This walk-through concerns WspB, a chemotaxis-related protein from Burkholderiaceae, and a small designed protein meant to bind it.

Target sequence: MLFLVFELDGERYALDAREIVRVLPLQPVRAFAGTPPFIAGVIDHEGAPVPVVDMAQLALGRPAHRLMSTRLVLVNDRADPRASQPRRLALLLECATRTQSFAPGDFAEGGIATPEARWLGPVARDALGFVQWVKVDQLLDARVRALLFPDPPSWQGGEDGNAHPTPMGRAS

Starting binder sequence: GELREFVEELKEYLEKYKKGEIGIEDRNLEDLLREIAKRFRKAPKSVNDFSPEEFVDYVNNLTPEEFEALIEELEKLA

Backbone model:
């Protein structure tokens, strides 16, 4: 299996290349109020708003550095079984310039993941040390997911009650 | 073959990078940077001093704007 390897403060992580749609140009991100800090905001991709997850902010509590080794990577999020298509996220990744192959059996469960970091998957090892699989479908809890990807309920054509505004998908 | 040709390839890479037309792996950039670093070691110069791997790490820690400025400086040396 092919993985994109990225690093946060010298710790190595693996993103399954099958979840990657493409690399996007590193670009300004429009702020999105009411989200956790690790939601850097929204970009416009082919006319659709795409939420940006800052992985350095999520894992380390600091914004990602915008360097030549930094990548903005469009991924499919398949965590919502009710969606007719996978949701799109963009991941902002530091030091994300190398791919590596691992067999599924190269990864072992590293014990119990912390409740704060369910996105931390099993661990593999290579000549450079340990690499931890990132579970894209565990990056966002259900509450954050509902903020970013509100369902289009049947009332959306004609509002007849107090519905919370949908910050995305409202225009055009 | 010479430093100028590698610098022109870096300029082409930067344009693709700005457009998001690069893949998920940067081996072509790293190979270019290693070749440039080797040429500096062979030139009669008062500067050094990156190994090929140190130069790759240096560039990977530049902003895109700093990388563009570096390319302009390399053009002057080519």
């Amino acid at each position: 299996m092919l993985f994109l390897v990225f690093e946060l403060d010298g710790e190595r992580y693996a993103l399954d290349a099958r979840e990657i749609v493409r690399v996007l140009p590193l670009q300004p991100v429009r702020a999105f109020a009411g989200t956790p800090p690790f939601i850097a905001g929204v970009i416009d991709h082919e006319g659709a708003p795409v939420p940006v997850v800052d992985m350095a902010q999520l894992a380390l509590g600091r914004p990602a550095h915008r360097l030549m080794s930094t990548r903005l990577v469009l991924v499919n999020d398949r965590a919502d079984p009710r969606a007719s298509q996978p949701r799109r996220l963009a991941l902002l990744l530091e030091c994300a310039t190398r791919t590596q192959s691992f067999a599924p059996g190269d990864f072992a469960e590293g014990g119990i993941a912390t409740p704060e970091a369910r996105w931390l998957g099993p661990v593999a090892r290579d000549a450079l040390g340990f690499v931890q699989w990132v579970k894209v479908d565990q990056l966002l809890d259900a509450r954050v997911r509902a903020l970013l990807f509100p369902d289009p309920p049947s009332w959306q054509g004609g509002e007849d009650g107090n519905a919370h505004p949908t910050p995305m998908g409202r225009a055009s | 073959g010479e430093l100028r040709e590698f610098v022109e390839e870096l300029k082409e890479y930067l344009e693709k990078y700005k457009k998001g037309e690069i893949g998920i792996e940067d081996r072509n950039l790293e190979d270019l940077l290693r070749e440039i670093a080797k040429r500096f070691r062979k030139a009669p110069k008062s500067v050094n001093d990156f190994s090929p791997e140190e130069f790759v790490d240096y560039v990977n820690n530049l902003t895109p704007e700093e990388f563009e400025a570096l390319i302009e400086e390399l053009e002057k040396l080519a």

Nothing here was tested at the bench: the structures and every effect on binding are a model's predictions.

## Variant 1: N61S with L62Y

The N61S, L62Y variant was predicted to bind less strongly than the template, which at this point was the starting binder. Binder Asn61 ends helix 3, and Leu62 begins the loop after it. Ser61 kept only the slight contact that Asn61 had with target Leu67. Tyr62 kept the hydrogen bond between its backbone and that of target Met68, as expected of a bond that doesn't involve the side chain. Elsewhere, binder Gly20 lost a backbone hydrogen bond to target Arg22, and binder Ile24 lost contact with target Thr99. Those losses may have mattered, but the pair can't be separated. The template stood.

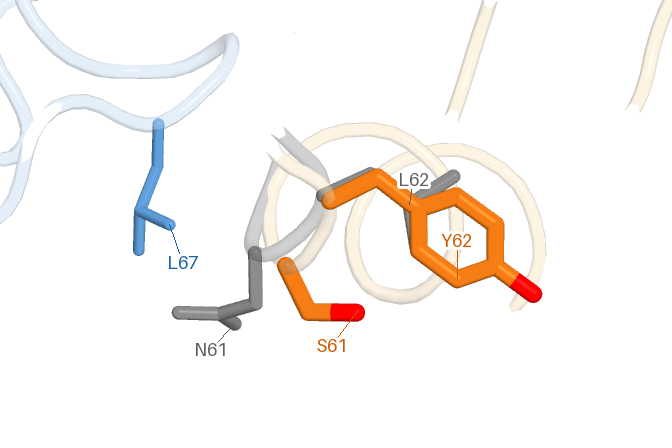
Close-up of N61S and L62Y with target Leu67; the old side chains are gray, the new ones orange and the target residue blue. Here and below, any dashes link polar atoms that lie close in one sampled model; the text goes by what most predictions agree on, which may be fewer bonds.

## Variant 2: D26Q

The short version for this substitution: likely no change in binding. Asp26 sat in the binder's loop before helix 2, in only slight contact with target Thr97. Gln26 did more on paper. It hydrogen-bonded to target Arg71, paired backbone to backbone with Thr97 and lay against that residue. The substitution also removed a negative charge near a positive arginine, which may have offset the gains. The template was kept.

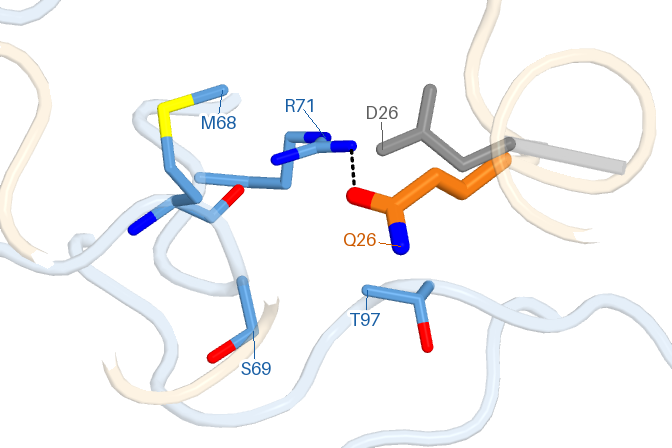
Close-up of D26Q with target Met68, Ser69, Arg71 and Thr97.

## Variant 3: R27L with F67V

In the presence of R27L and F67V, binding to the target appeared diminished in the prediction. Arg27, in the loop before helix 2, had hardly met target Thr99; Leu27 lay against both Leu4 and Thr99. On helix 4, Val67 still touched target Met68, as Phe67 had. However, binder Gly20 lost its backbone hydrogen bond to target Arg22, and binder Ile22 lost its contact with target Arg71. Valine is smaller than phenylalanine and offers Met68 less surface, a possible reason for the result, though R27L can't be cleared. The template did not change.

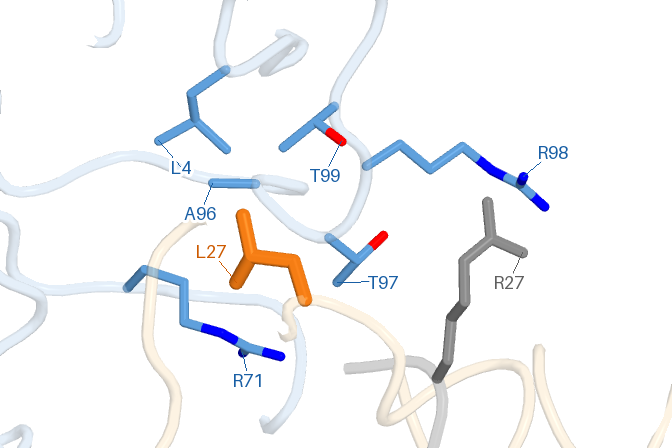
Close-up of R27L, the old binder laid onto the new pose, with target Leu4, Arg71, Ala96, Thr97, Arg98 and Thr99.

## Variant 4: E30K with L62Y

When introduced into this binder together, E30K and L62Y were predicted to impair binding severely. Glu30, on helix 2, had formed a salt bridge with target Arg98 and rested against it. With the two substitutions, the model no longer placed the binder reliably, so there are no new contacts to read. The likely problem is charge: Lys30 would set a positive group beside a positive arginine, where the binder's Arg34 was already a like-charged neighbor. L62Y may have contributed too. The template remained in place.

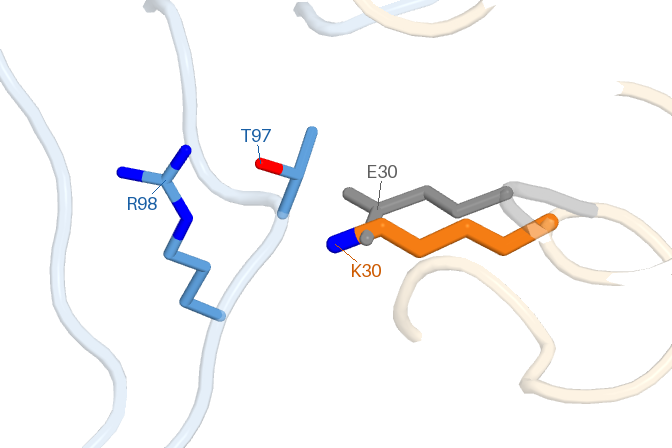
Close-up of E30K with target Thr97 and Arg98.

## Variant 5: K18T with E30W

If K18T and E30W were made, binding would probably be compromised. Lys18, on helix 1, had only a slight contact with target Pro25, and Thr18 had the same. At position 30, Trp lay against both Thr97 and Arg98, touching more of the target than Glu had, but it carries no charge and the salt bridge to Arg98 was gone. That loss probably outweighed the added contact, although K18T was present as well. The template was retained.

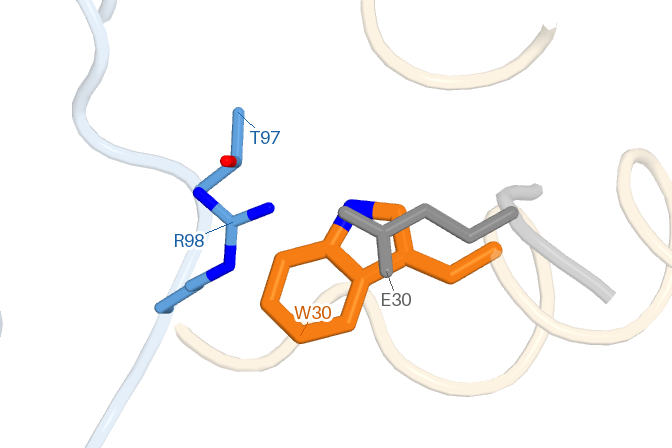
Close-up of E30W with target Thr97 and Arg98.

## Variant 6: N48G

The N48G variant was predicted to bind more strongly than the template. Position 48 lies in the loop between helices 2 and 3, and neither Asn nor Gly there made any steady contact with the target. The contacts therefore don't explain the gain. N48G was carried forward into a new template.

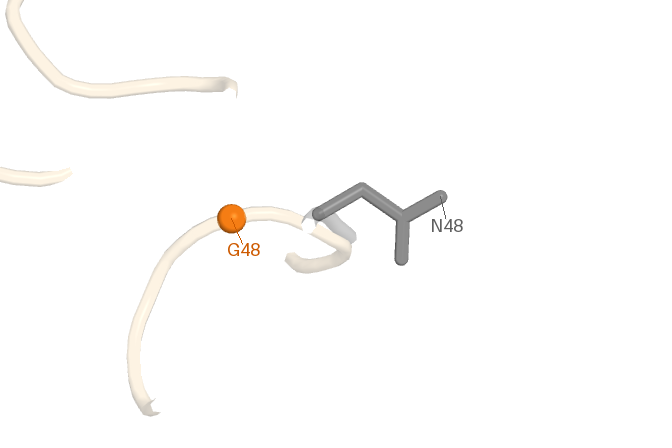
Close-up of N48G, where no target residue is close enough to be drawn.

## Variant 7: P64Q

The short version for this substitution: likely worse binding. Pro64 opens helix 4 and lay against target Met68. Gln64 still touched Met68, but the neighborhood suffered. Binder Tyr17 lost both its hydrogen bond to the backbone of target Leu67 and its contact with Met68, while binder Glu25 let go of target Thr99. Binder Glu30 gained contact with target Thr97. A polar glutamine is probably a poorer partner than proline for greasy Met68. The N48G template stood.

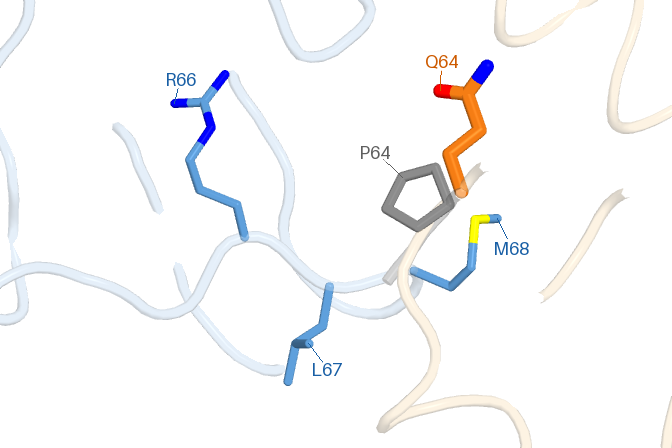
Close-up of P64Q with target Arg66, Leu67 and Met68.

## Variant 8: N60Y

In the presence of N60Y, binding to the target appeared unaffected in the prediction. Asn60, near the end of helix 3, bonded through its backbone to target Ser69 and rested against it. Tyr60 kept all of that, and its larger side chain also reached Thr97. Nearby, binder Glu25 gained a hydrogen bond to target Thr99 but lost contact with target Leu2, and binder Asp26 gained a salt bridge with target Arg71. Despite these additions, the predicted binding did not rise, and the contacts don't say why. The template was unchanged.

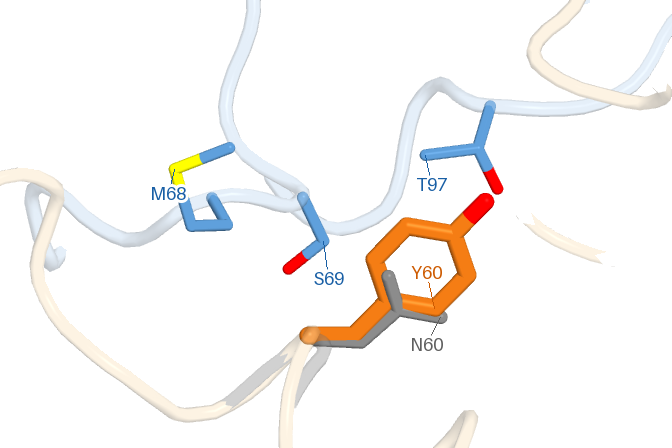
Close-up of N60Y with target Met68, Ser69 and Thr97.

## Variant 9: I24F with F67W

When introduced into this binder together, I24F and F67W were predicted to impair binding greatly. Ile24, in the loop between helices 1 and 2, had nestled against target Leu4, Ile20 and Thr99. Phe24 kept the first two but exchanged Thr99 for Val23. On helix 4, Trp67 still touched Met68. Both new side chains are bulkier than the old ones, and the site may have little room for them, but the pair doesn't show which did the harm. The template held.

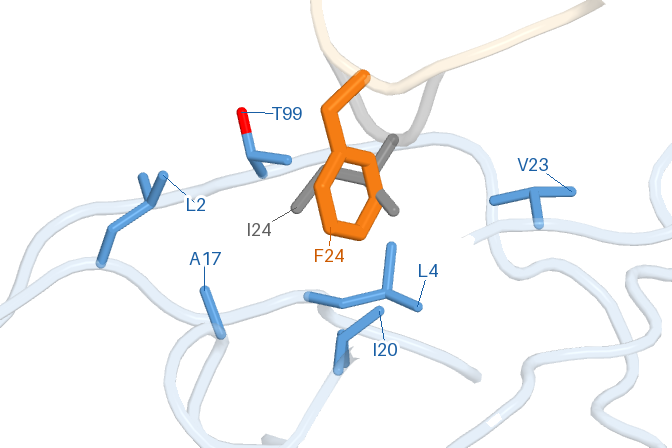
Close-up of I24F with target Leu2, Leu4, Ala17, Ile20, Val23 and Thr99.

## Variant 10: I22L

If I22L were made, binding would probably be compromised. Ile22 sits in the same loop as Ile24 and had light contact with target Val23 and Arg71. Leu22 had the same light contact, and binder Tyr13 even gained a hydrogen bond to Arg71. The two side chains are equally greasy and nearly equal in size, so nothing in the contacts accounts for the drop. The template was not replaced.

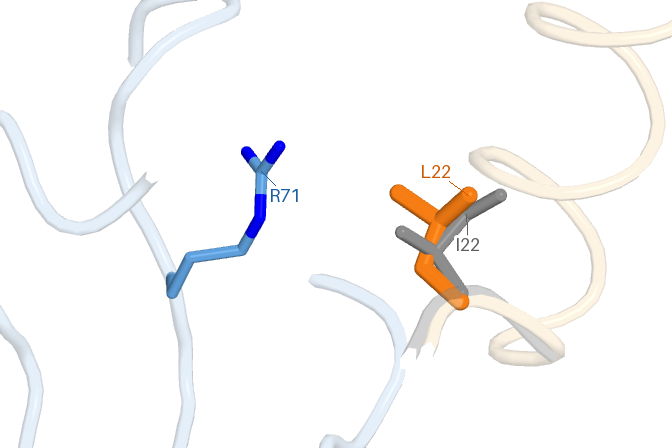
Close-up of I22L with target Arg71.

## Variant 11: E30D with L77K

The E30D, L77K variant was predicted to bind more strongly than the template. Glu30 had a salt bridge with target Arg98. Asp30 kept it, and added a side-chain hydrogen bond, a backbone pairing and close contact with Thr97. Position 77, near the end of helix 4, had no steady contact with the target before or after. Binder Ile22 also gained a backbone hydrogen bond to target Arg71, while binder Ile24 and Glu25 lost contact with target Thr99. Asp carries the same charge on a shorter side chain, which may have suited this spot, but L77K could share the credit. Both substitutions were carried forward, joining N48G in the template.

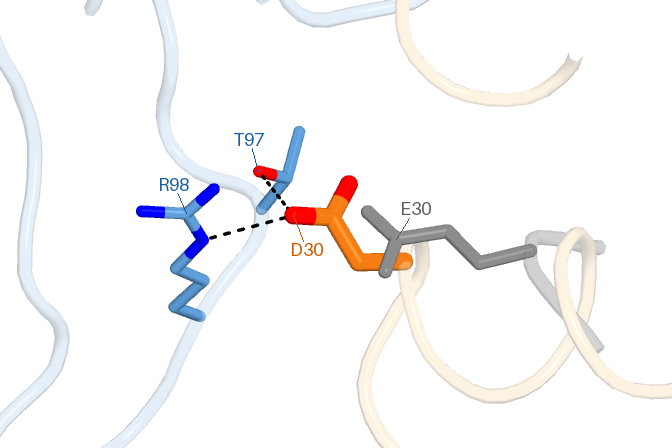
Close-up of E30D with target Thr97 and Arg98.

## Variant 12: D30G

The short version for this substitution: likely worse binding. Gly30 kept the backbone pairing with target Thr97 but, having no side chain, lost the hydrogen bond to Thr97 and the salt bridge with Arg98. Binder Ile22's backbone hydrogen bond to target Arg71 went too. Since this was a single substitution, it suggests that the acidic side chain was itself contributing. The template kept Asp30.

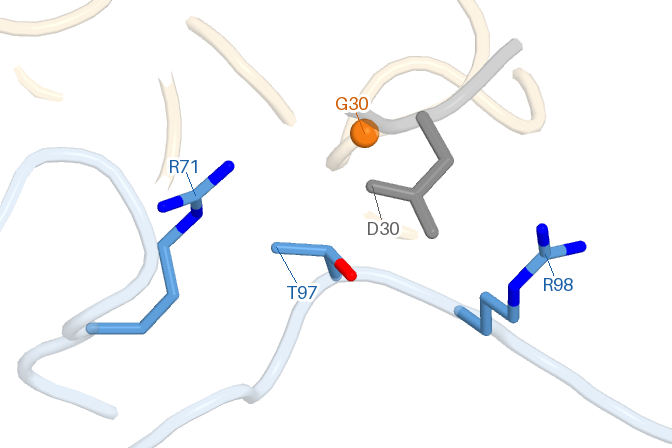
Close-up of D30G with target Arg71, Thr97 and Arg98.

## Variant 13: L29Y

In the presence of L29Y, binding to the target appeared diminished in the prediction. Leu29, at the start of helix 2, lay against target Arg71 and Thr97 and paired its backbone with that of Thr97. Tyr29 kept all of this and added a hydrogen bond to Arg71. Yet binder Ile22 lost its backbone hydrogen bond to Arg71, and binder Asn28 lost contact with Thr97. Perhaps the larger aromatic ring disturbed its neighbors. The template stayed as it was.

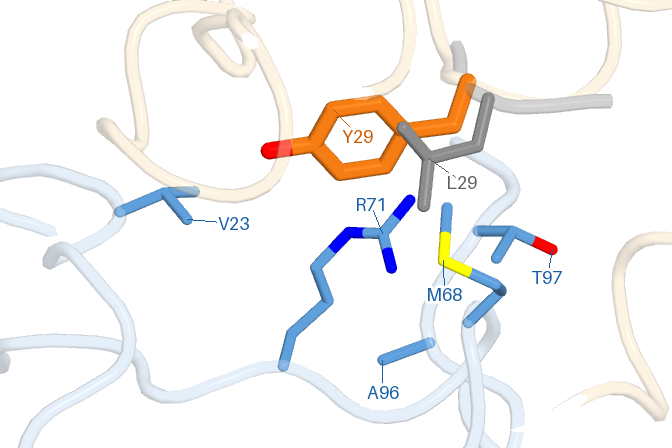
Close-up of L29Y with target Val23, Met68, Arg71, Ala96 and Thr97.

## Variant 14: K18R

When introduced into this binder, K18R was predicted to have no effect on binding. Lys18 had only slight contact with target Pro25 and Leu26, and so did Arg18. The positive charge was also preserved, so little had changed. The template was kept.

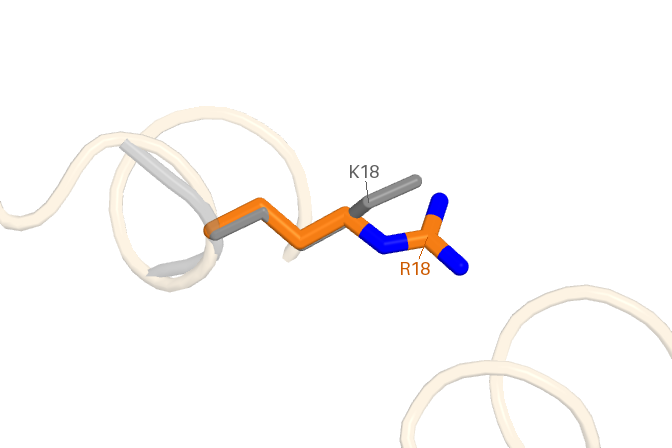
Close-up of K18R, where no target residue is close enough to be drawn.

## Variant 15: L29T with D30N

If L29T and D30N were made, binding would probably be compromised. Thr29 gained hydrogen bonds to target Arg71 and to the backbone of target Thr97, but no longer lay against Arg71. Asn30 still hydrogen-bonded to Thr97 but lost the salt bridge with Arg98. Asn is close to Asp in size but uncharged, so the missing charge is a likely cause, with L29T a possible partner in it. The template was retained.

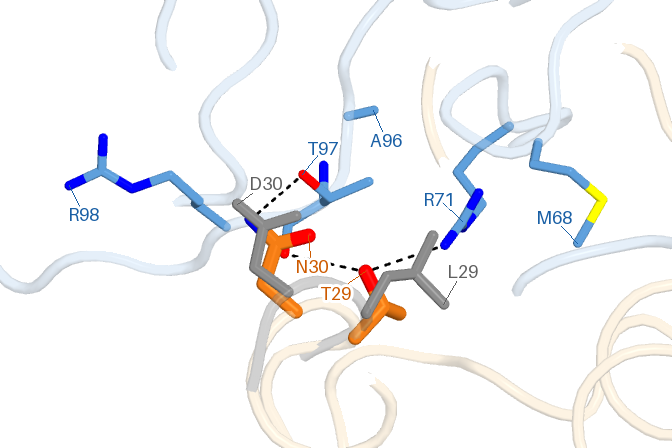
Close-up of L29T and D30N with target Met68, Arg71, Ala96, Thr97 and Arg98.

## Variant 16: L29Q

The L29Q variant was predicted to bind about as strongly as the template. Gln29 gave up Leu29's backbone pairing with target Thr97, but its side chain hydrogen-bonded to target Arg71 and to the backbone of target Met68, and it still touched Thr97. The new polar contacts may have paid for the lost ones. The template did not change.

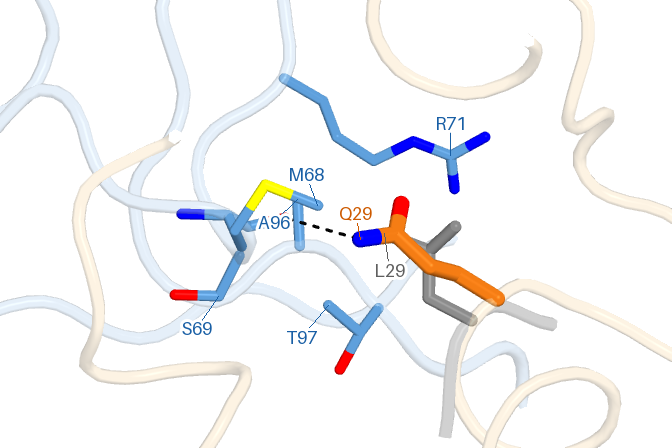
Close-up of L29Q with target Met68, Ser69, Arg71, Ala96 and Thr97.

## Variant 17: I24W with T63I

The short version for this pair: likely much worse binding. Ile24 had rested against target Leu4, Ala17 and Ile20, and Thr63, in the loop before helix 4, had lightly touched target Arg66, Leu67 and Met68. With both substitutions the model could not settle on a reliable pose. Trp is far larger than Ile and may not fit there, though T63I was also present. The template stood.

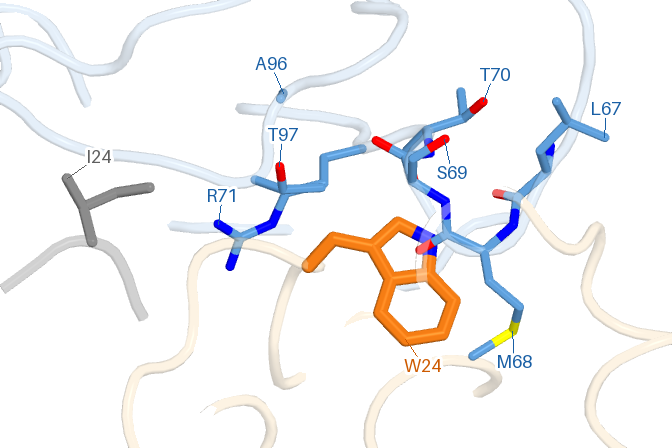
Close-up of I24W, the variant laid onto the earlier design's pose, with target Leu67, Met68, Ser69, Thr70, Arg71, Ala96 and Thr97.

## What this target wants from a binder

The best design overall, as predicted, was the last template, which carried N48G, E30D and L77K.

Final binder sequence: GELREFVEELKEYLEKYKKGEIGIEDRNLDDLLREIAKRFRKAPKSVGDFSPEEFVDYVNNLTPEEFEALIEELEKKA

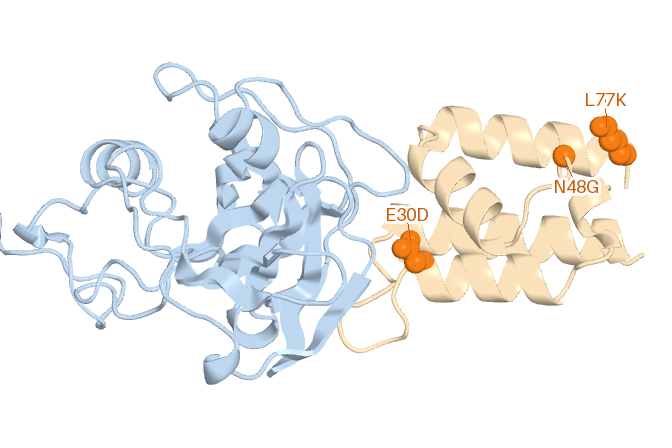
The whole final complex, with the target pale blue, the binder pale orange, and the side chains that differ from the start as orange spheres.

The predictions favor an acidic side chain at binder position 30, facing target Arg98 and Thr97. Gly alone was worse there, and Lys, Trp and Asn were worse in pairs. Asp may improve on Glu, but it arrived with L77K.

Target Met68 favors a greasy surface, supplied by binder Tyr13, Leu14, Tyr17, Val59, Pro64 and Phe67. Pro64 is best kept, since Gln alone was worse. Phe67 looks worth keeping too, though Val and Trp were tried only alongside other substitutions.

In the loop between helices 1 and 2, Ile is favored at positions 22 and 24. Leu22 alone was worse, and large aromatics at 24 appeared only in pairs that fared very badly. Position 29 accepted Leu or Gln, but not Tyr; Thr there was tried only alongside D30N.

Positions 18, 26 and 60 tolerated Arg, Gln and Tyr respectively, without gain. Extra contacts did not reliably bring stronger predicted binding, and N48G was predicted to help without touching the target at all.